Swaps in a minibinder against an actophorin-like protein

The target is an actophorin-like protein from Veneridae.

Target sequence: MSSGVKIAEDVKEKYQLVKTGKKNPYVIYKIADDLKNIVVDKLGEEGETFEDFRQHMLAAAESGQGRYAVYDLVKDDASKNKTGDLVFIVWISDDKCGIKQKMLYSSSKDAIKKACVGFKKELQCNDESELTLKELNEKMK

Starting binder: SEPEFSSLEERREWLIEEVGYEYRVLVNDVAERSRMLLEKARKAGGTRALVREARRRIEKLKRRTVAYIRRRVREIPQ

This is the structural model for those sequences.
Amino acid sequence: MSSGVKIAEDVKEKYQLVKTGKKNPYVIYKIADDLKNIVVDKLGEEGETFEDFRQHMLAAAESGQGRYAVYDLVKDDASKNKTGDLVFIVWISDDKCGIKQKMLYSSSKDAIKKACVGFKKELQCNDESELTLKELNEKMK
Amino acid sequence: SEPEFSSLEERREWLIEEVGYEYRVLVNDVAERSRMLLEKARKAGGTRALVREARRRIEKLKRRTVAYIRRRVREIPQ
């Protein structure tokens, strides 16, 4: 794999907030417009729900883009004292994501995964019907 | 994302290599996505309707990919 995409400095920092912190239920990453860097797109704020997260991911697809994300299922169920149910999500819509965007997200995922050490499961979503809390919970079984 | 070039020949050679790389990656992506679609259909019961829908989505993906590659080839200078 030779996309050559680099990881921005704050990618690991924001991941650690989700992994070990108590307030941020998710982080979303994108390949920047320069097509050379993975950057933080959004850090989820305390109290946001999966549906809030889902809408951000869907908006990216409406623009022809993919996304990566890490979502903490424990924080979503309102448990403040649990950690460890992190899902790494690759979002590449079959129908809406542009072909170059698909190529970049597919070929760059290993690089971002290496920056996000310690998630439990990976889920690739290719349709909006797959980007659901049910699918994430089923993946964690 | 395109580098600066000193000649049209240099740009042409770069584009040939870039499109070749894109083709190889996209062929692999289509193959992987095709396997995923068929496996999902199989796990959901493997009915004729489920397999047919998976194959329809695979064909759509292939057509979009071919169209992209053909466009990229046309962008290579003469």

Each effect described here rests on how a computer model rates the interface it predicts, so structures and outcomes alike are computed, not measured.

The first trial, Glu22Gln/Arg33Lys in the binder's first helix, is predicted to be very damaging. In the starting design, Glu22 rests against the target's Met103, while Arg33 forms a salt bridge with target Asp94 and both hydrogen-bonds to and lies against Asn126. The variant cannot be placed reliably on the target. Lysine keeps the charge but lacks arginine's reach and broad hydrogen-bonding head, which may matter, though either swap could be responsible.

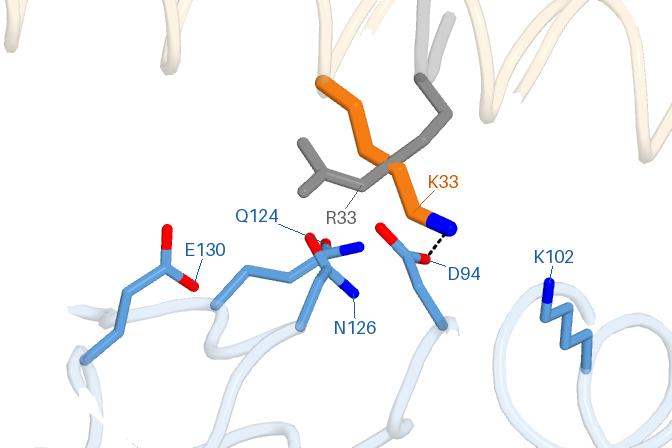
Arg33Lys near target Asp94, Asn126 and Glu130, with the old side chain gray, the new one orange and target residues blue. These views use one predicted model apiece and draw its polar contacts as dashes; the discussion ignores those that don't recur across predictions.

Tyr68Gln, in the second helix, ranks lower than the start. The tyrosine lies across target Ile99 and Lys100, whereas glutamine touches and hydrogen-bonds to Lys102. The binder shifts, picking up other contacts but losing the salt bridges from its Lys40, Arg57 and Lys60. The ring probably helps hold the whole binder in register.

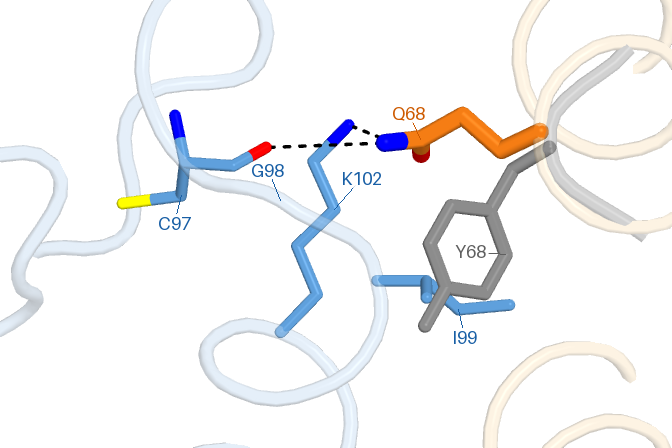
Tyr68Gln near target Ile99 and Lys102, with the old binder laid onto the new pose.

With Tyr68Lys the design ranks far lower. No dependable binding arrangement emerges. A flexible chain is likely a poor substitute for a ring against target Ile99, and it would bring positive charge toward Lys100.

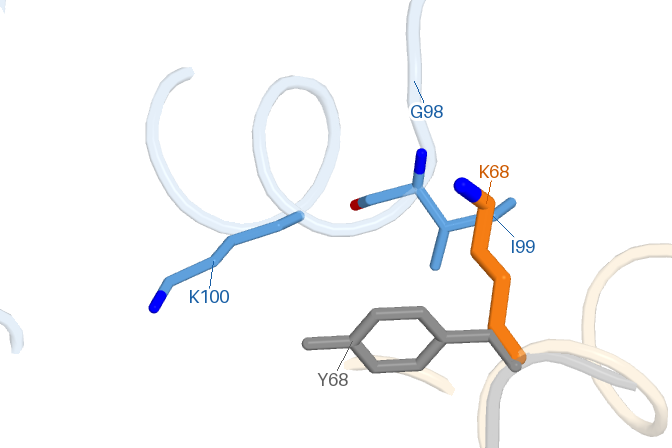
Tyr68Lys near target Ile99 and Lys100, with the variant laid onto the earlier design's pose.

Ser1Glu/Asp29Asn is predicted to be tolerated, and the starting design is kept. At the binder's N-terminus, glutamate leans on target Lys36, which serine only grazes. In the first helix, Asp29 just brushes target Lys102, Met103 and Ser106, and asparagine makes a hydrogen bond to Ser106. Together these small additions bring no net gain.

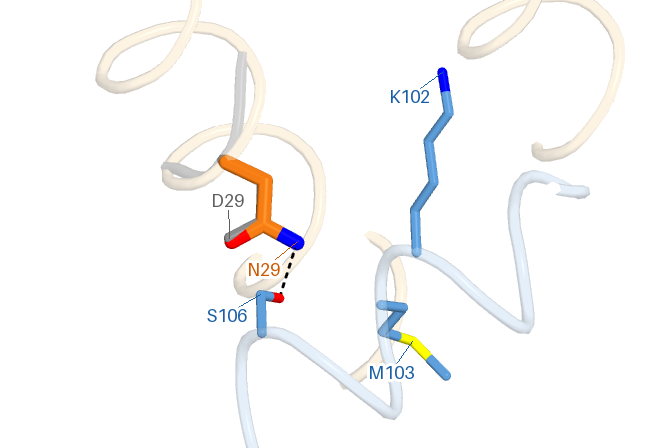
Asp29Asn beside target Lys102, Met103 and Ser106.

The swap Tyr68Arg is predicted to be severely damaging. Again the binder finds no convincing position. Arginine is large and has a flat head, so size alone seems unable to replace tyrosine on target Ile99, at least when it carries positive charge toward the neighboring lysines.

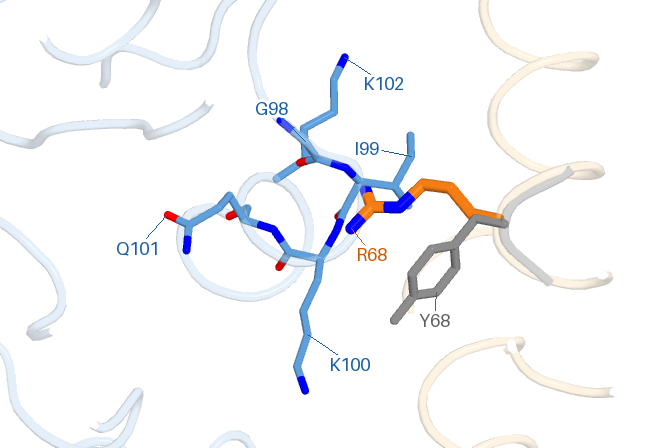
Tyr68Arg near target Ile99, Lys100 and Lys102, with the variant laid onto the earlier design's pose.

Arg57Asn, in the second helix, leaves the ranking essentially unchanged and is not kept. The shorter, neutral side chain gives up a salt bridge to target Asp94 and finds no lasting partner. Meanwhile binder Asp29 gains a hydrogen bond to target Ser106, and Arg33 a salt bridge to Glu130. Arg57 looks dispensable, perhaps because Arg33 also serves Asp94.

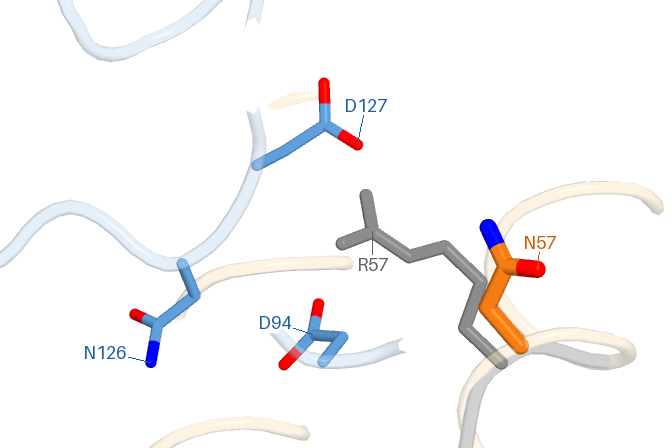
Arg57Asn near target Asp94, Asn126 and Asp127.

Ser34Thr ranks level with the start, which remains the best design so far. Neither side chain at this first-helix position keeps in contact with the target, so the extra methyl has little to act on.

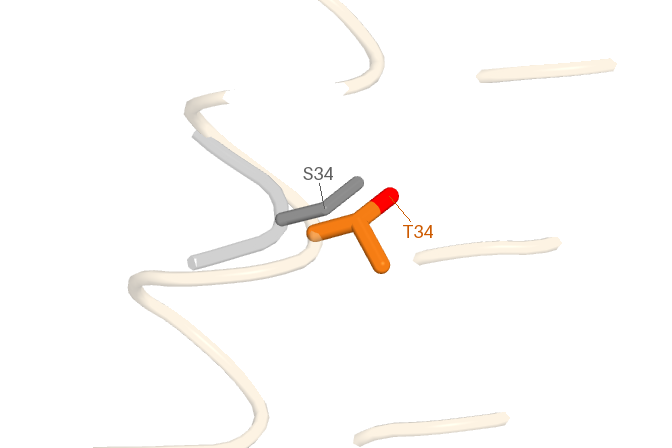
Ser34Thr, with no target residue close enough to be drawn.

Also in the first helix, Val25Ile is predicted to be tolerated without improving on the start. Both branched hydrophobic residues sit against target Met103, and the added carbon finds no new partner.

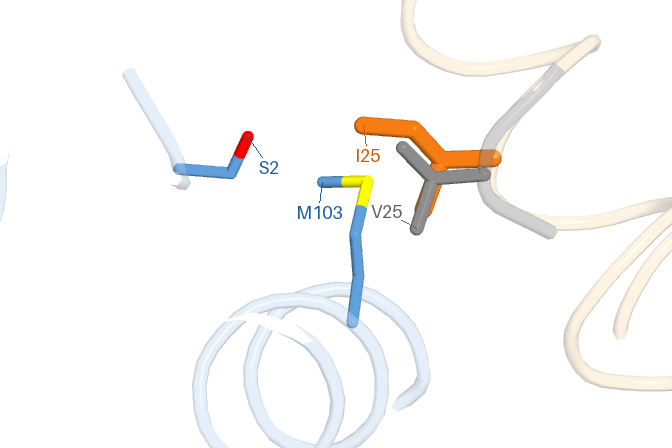
Val25Ile beside target Met103 and Ser2.

Arg33Leu ranks far below the start. Leucine can supply neither the salt bridge to target Asp94 nor the hydrogen bond to Asn126, and the modelled complex becomes uncertain. This single swap shows how much the prediction depends on Arg33, and it makes that position a plausible culprit in the first trial.

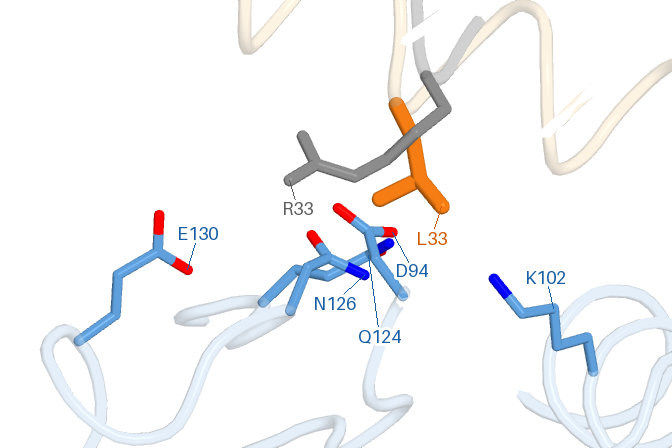
Arg33Leu near target Asp94 and Asn126, with the variant laid onto the earlier design's pose.

Val25Ala/Asn28Gly, both in the first helix, is predicted to be advantageous and becomes the best design so far. Alanine still touches target Met103, and position 28 has no persistent target contact before or after. Elsewhere, binder Glu22 gains a salt bridge to target Lys100 and Leu61 settles against Lys102, although Arg72 comes near the like charge of Lys100. Smaller side chains may let the helices seat differently, but neither swap can be credited alone.

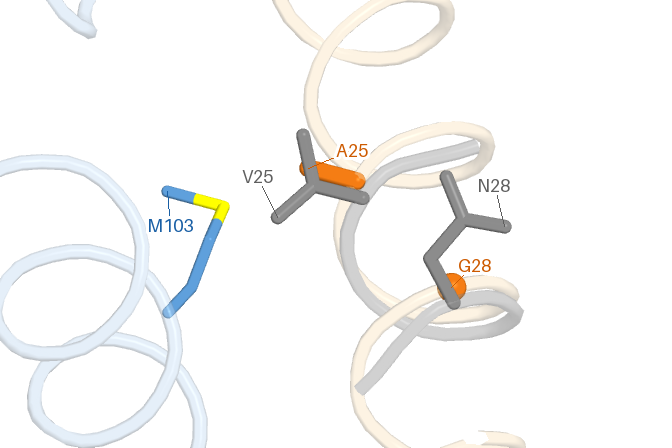
Val25Ala/Asn28Gly, with target Met103.

On this new background, Met36Glu in the first helix ranks lower. Methionine lies along target Gln124, while glutamate only skims Asn126. Salt bridges form elsewhere, but the binder loses the packing of Ala25 on target Met103, Leu61 on Lys102 and Tyr68 on Lys100. The uncharged methionine seems to support a fit that extra charge pairs do not make up for.

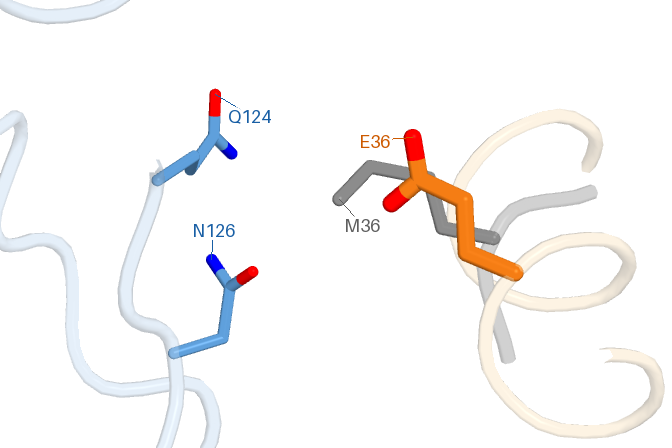
Met36Glu near target Gln124 and Asn126.

Tyr21Gln/Thr65Met, with one swap in each helix, is predicted to be highly damaging. Tyr21 lightly touches target Met1 and Ser3, and Thr65 lightly touches Ile99, but neither replacement holds a contact. Binder Leu61 moves from target Lys102 to Asp94, and Arg57 pairs with Asp127. These modest changes do not readily explain so large a drop, and the blame cannot be divided.

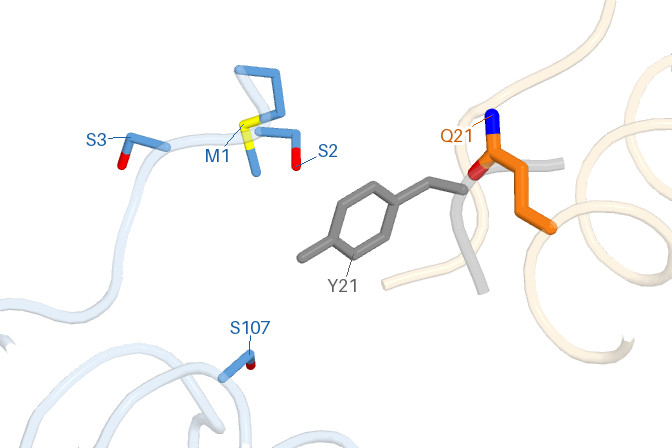
Tyr21Gln near target Met1, Ser2 and Ser3.

Thr65Trp ranks below the best design so far. The indole reaches from the second helix to target Ile99 and Met103, but binder Leu26 loses its hold on those same residues, and Glu22 loses its salt bridge to Lys100. Despite new contacts from binder Asp29 and Tyr68, the bulky ring appears to displace useful packing on an already occupied patch.

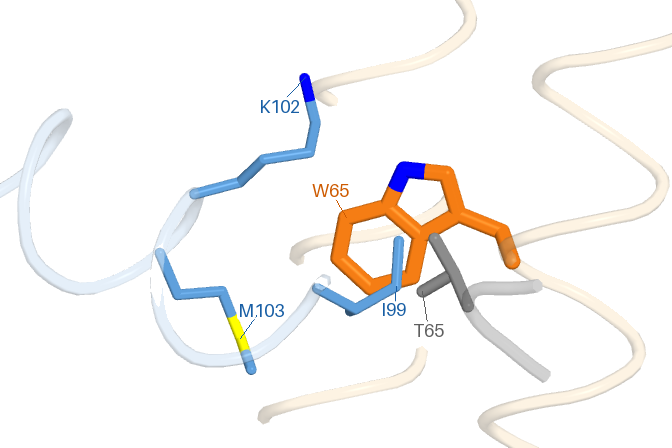
Thr65Trp beside target Ile99, Lys102 and Met103.

Ala25Leu is predicted to be damaging. Leucine touches target Met103 just as alanine does, and binder Asp29 gains a hydrogen bond to Ser106, so the contacts offer no clear cause. Given that valine and isoleucine rank alike on the earlier background, extra bulk here seems to buy nothing, and leucine may hinder the fit that alanine allows.

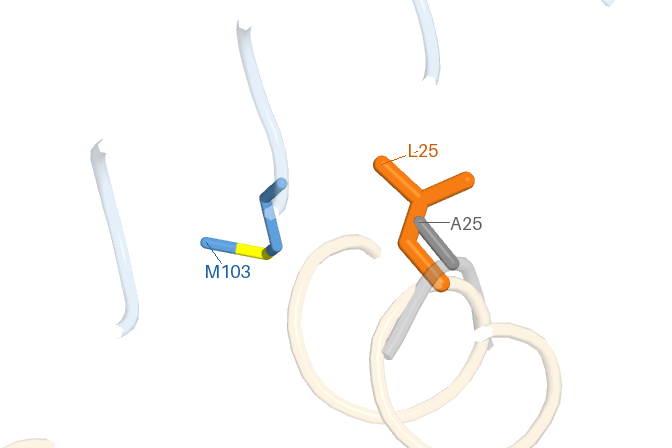
Ala25Leu beside target Met103.

Asp29Tyr ranks higher and takes over as the best design so far. Where aspartate barely reaches the target, the ring lies against its Ile92, Lys102 and Ser106. Binder Tyr21 also settles onto target Met1, while the Arg57 salt bridge to Asp94 is lost. Tyrosine probably fills space that aspartate and asparagine are too short to occupy, with a face suited to isoleucine and the nonpolar stem of lysine.

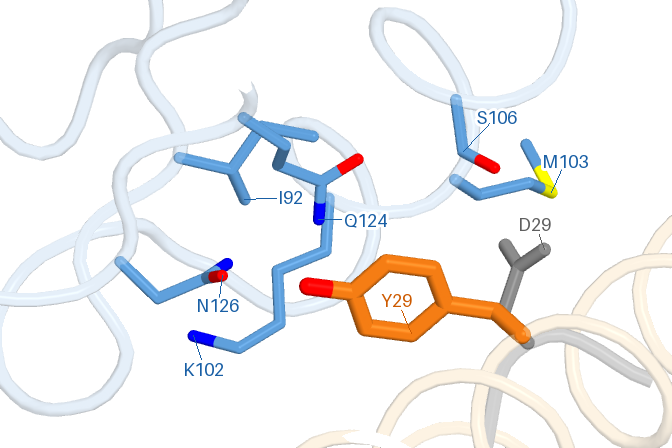
Asp29Tyr among target Ile92, Lys102 and Ser106.

Tyr21Trp/Lys40Ser, both in the first helix, is predicted to be tolerated but brings no gain and is not carried forward. Tyr21 rests on target Met1 and hydrogen-bonds to the backbone of Ser2, whereas tryptophan loses that bond and spreads over Met1, Ser3, Met103 and Ser107. Serine at 40 gives up the salt bridge to target Glu130. The swaps may offset each other, or each may matter little.

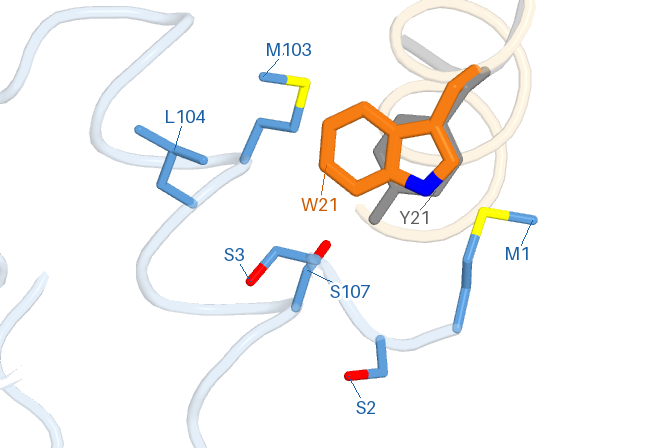
Tyr21Trp near target Met1, Ser3, Met103 and Ser107.

The best design overall carries Val25Ala/Asn28Gly/Asp29Tyr. It ranks far above the start, and its interface is predicted with confidence.

Final binder: SEPEFSSLEERREWLIEEVGYEYRALVGYVAERSRMLLEKARKAGGTRALVREARRRIEKLKRRTVAYIRRRVREIPQ

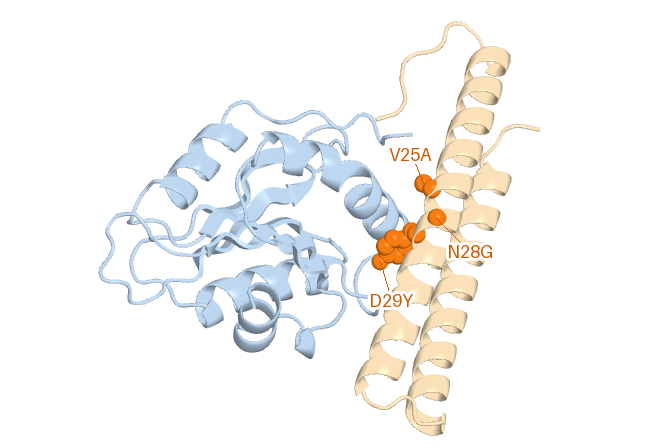
The final complex, with the target pale blue, the binder pale orange and the side chains that differ from the start as orange spheres.

The predictions favor a binder that covers the target helix bearing Ile99 and Met103 without crowding it. Binder Leu26 touches both residues, with Glu22 and Ala25 on Met103 and Leu61 on Lys102. They favor tyrosine at 68 over target Ile99 and Lys100, tyrosine at 29 against Ile92, Lys102 and Ser106, and a small residue at 25, where alanine comes paired with glycine at 28. An aromatic residue at 21 appears to suit the target's N-terminus.

On the polar side, they favor arginine at 33 for target Asp94 and Asn126, and methionine over glutamate at 36 beside Gln124. Binder Lys60 pairs with target Asp95, and Arg64 bonds to the backbone of Asp94 and Cys97, though neither is tested. The salt bridge from Arg57 appears optional, and that from Lys40 may be too. The changes to avoid are removing Arg33, putting glutamine or a positive charge at 68, and adding bulk at 65 or leucine at 25. New contacts alone are no guide, since several variants gain them and still rank lower.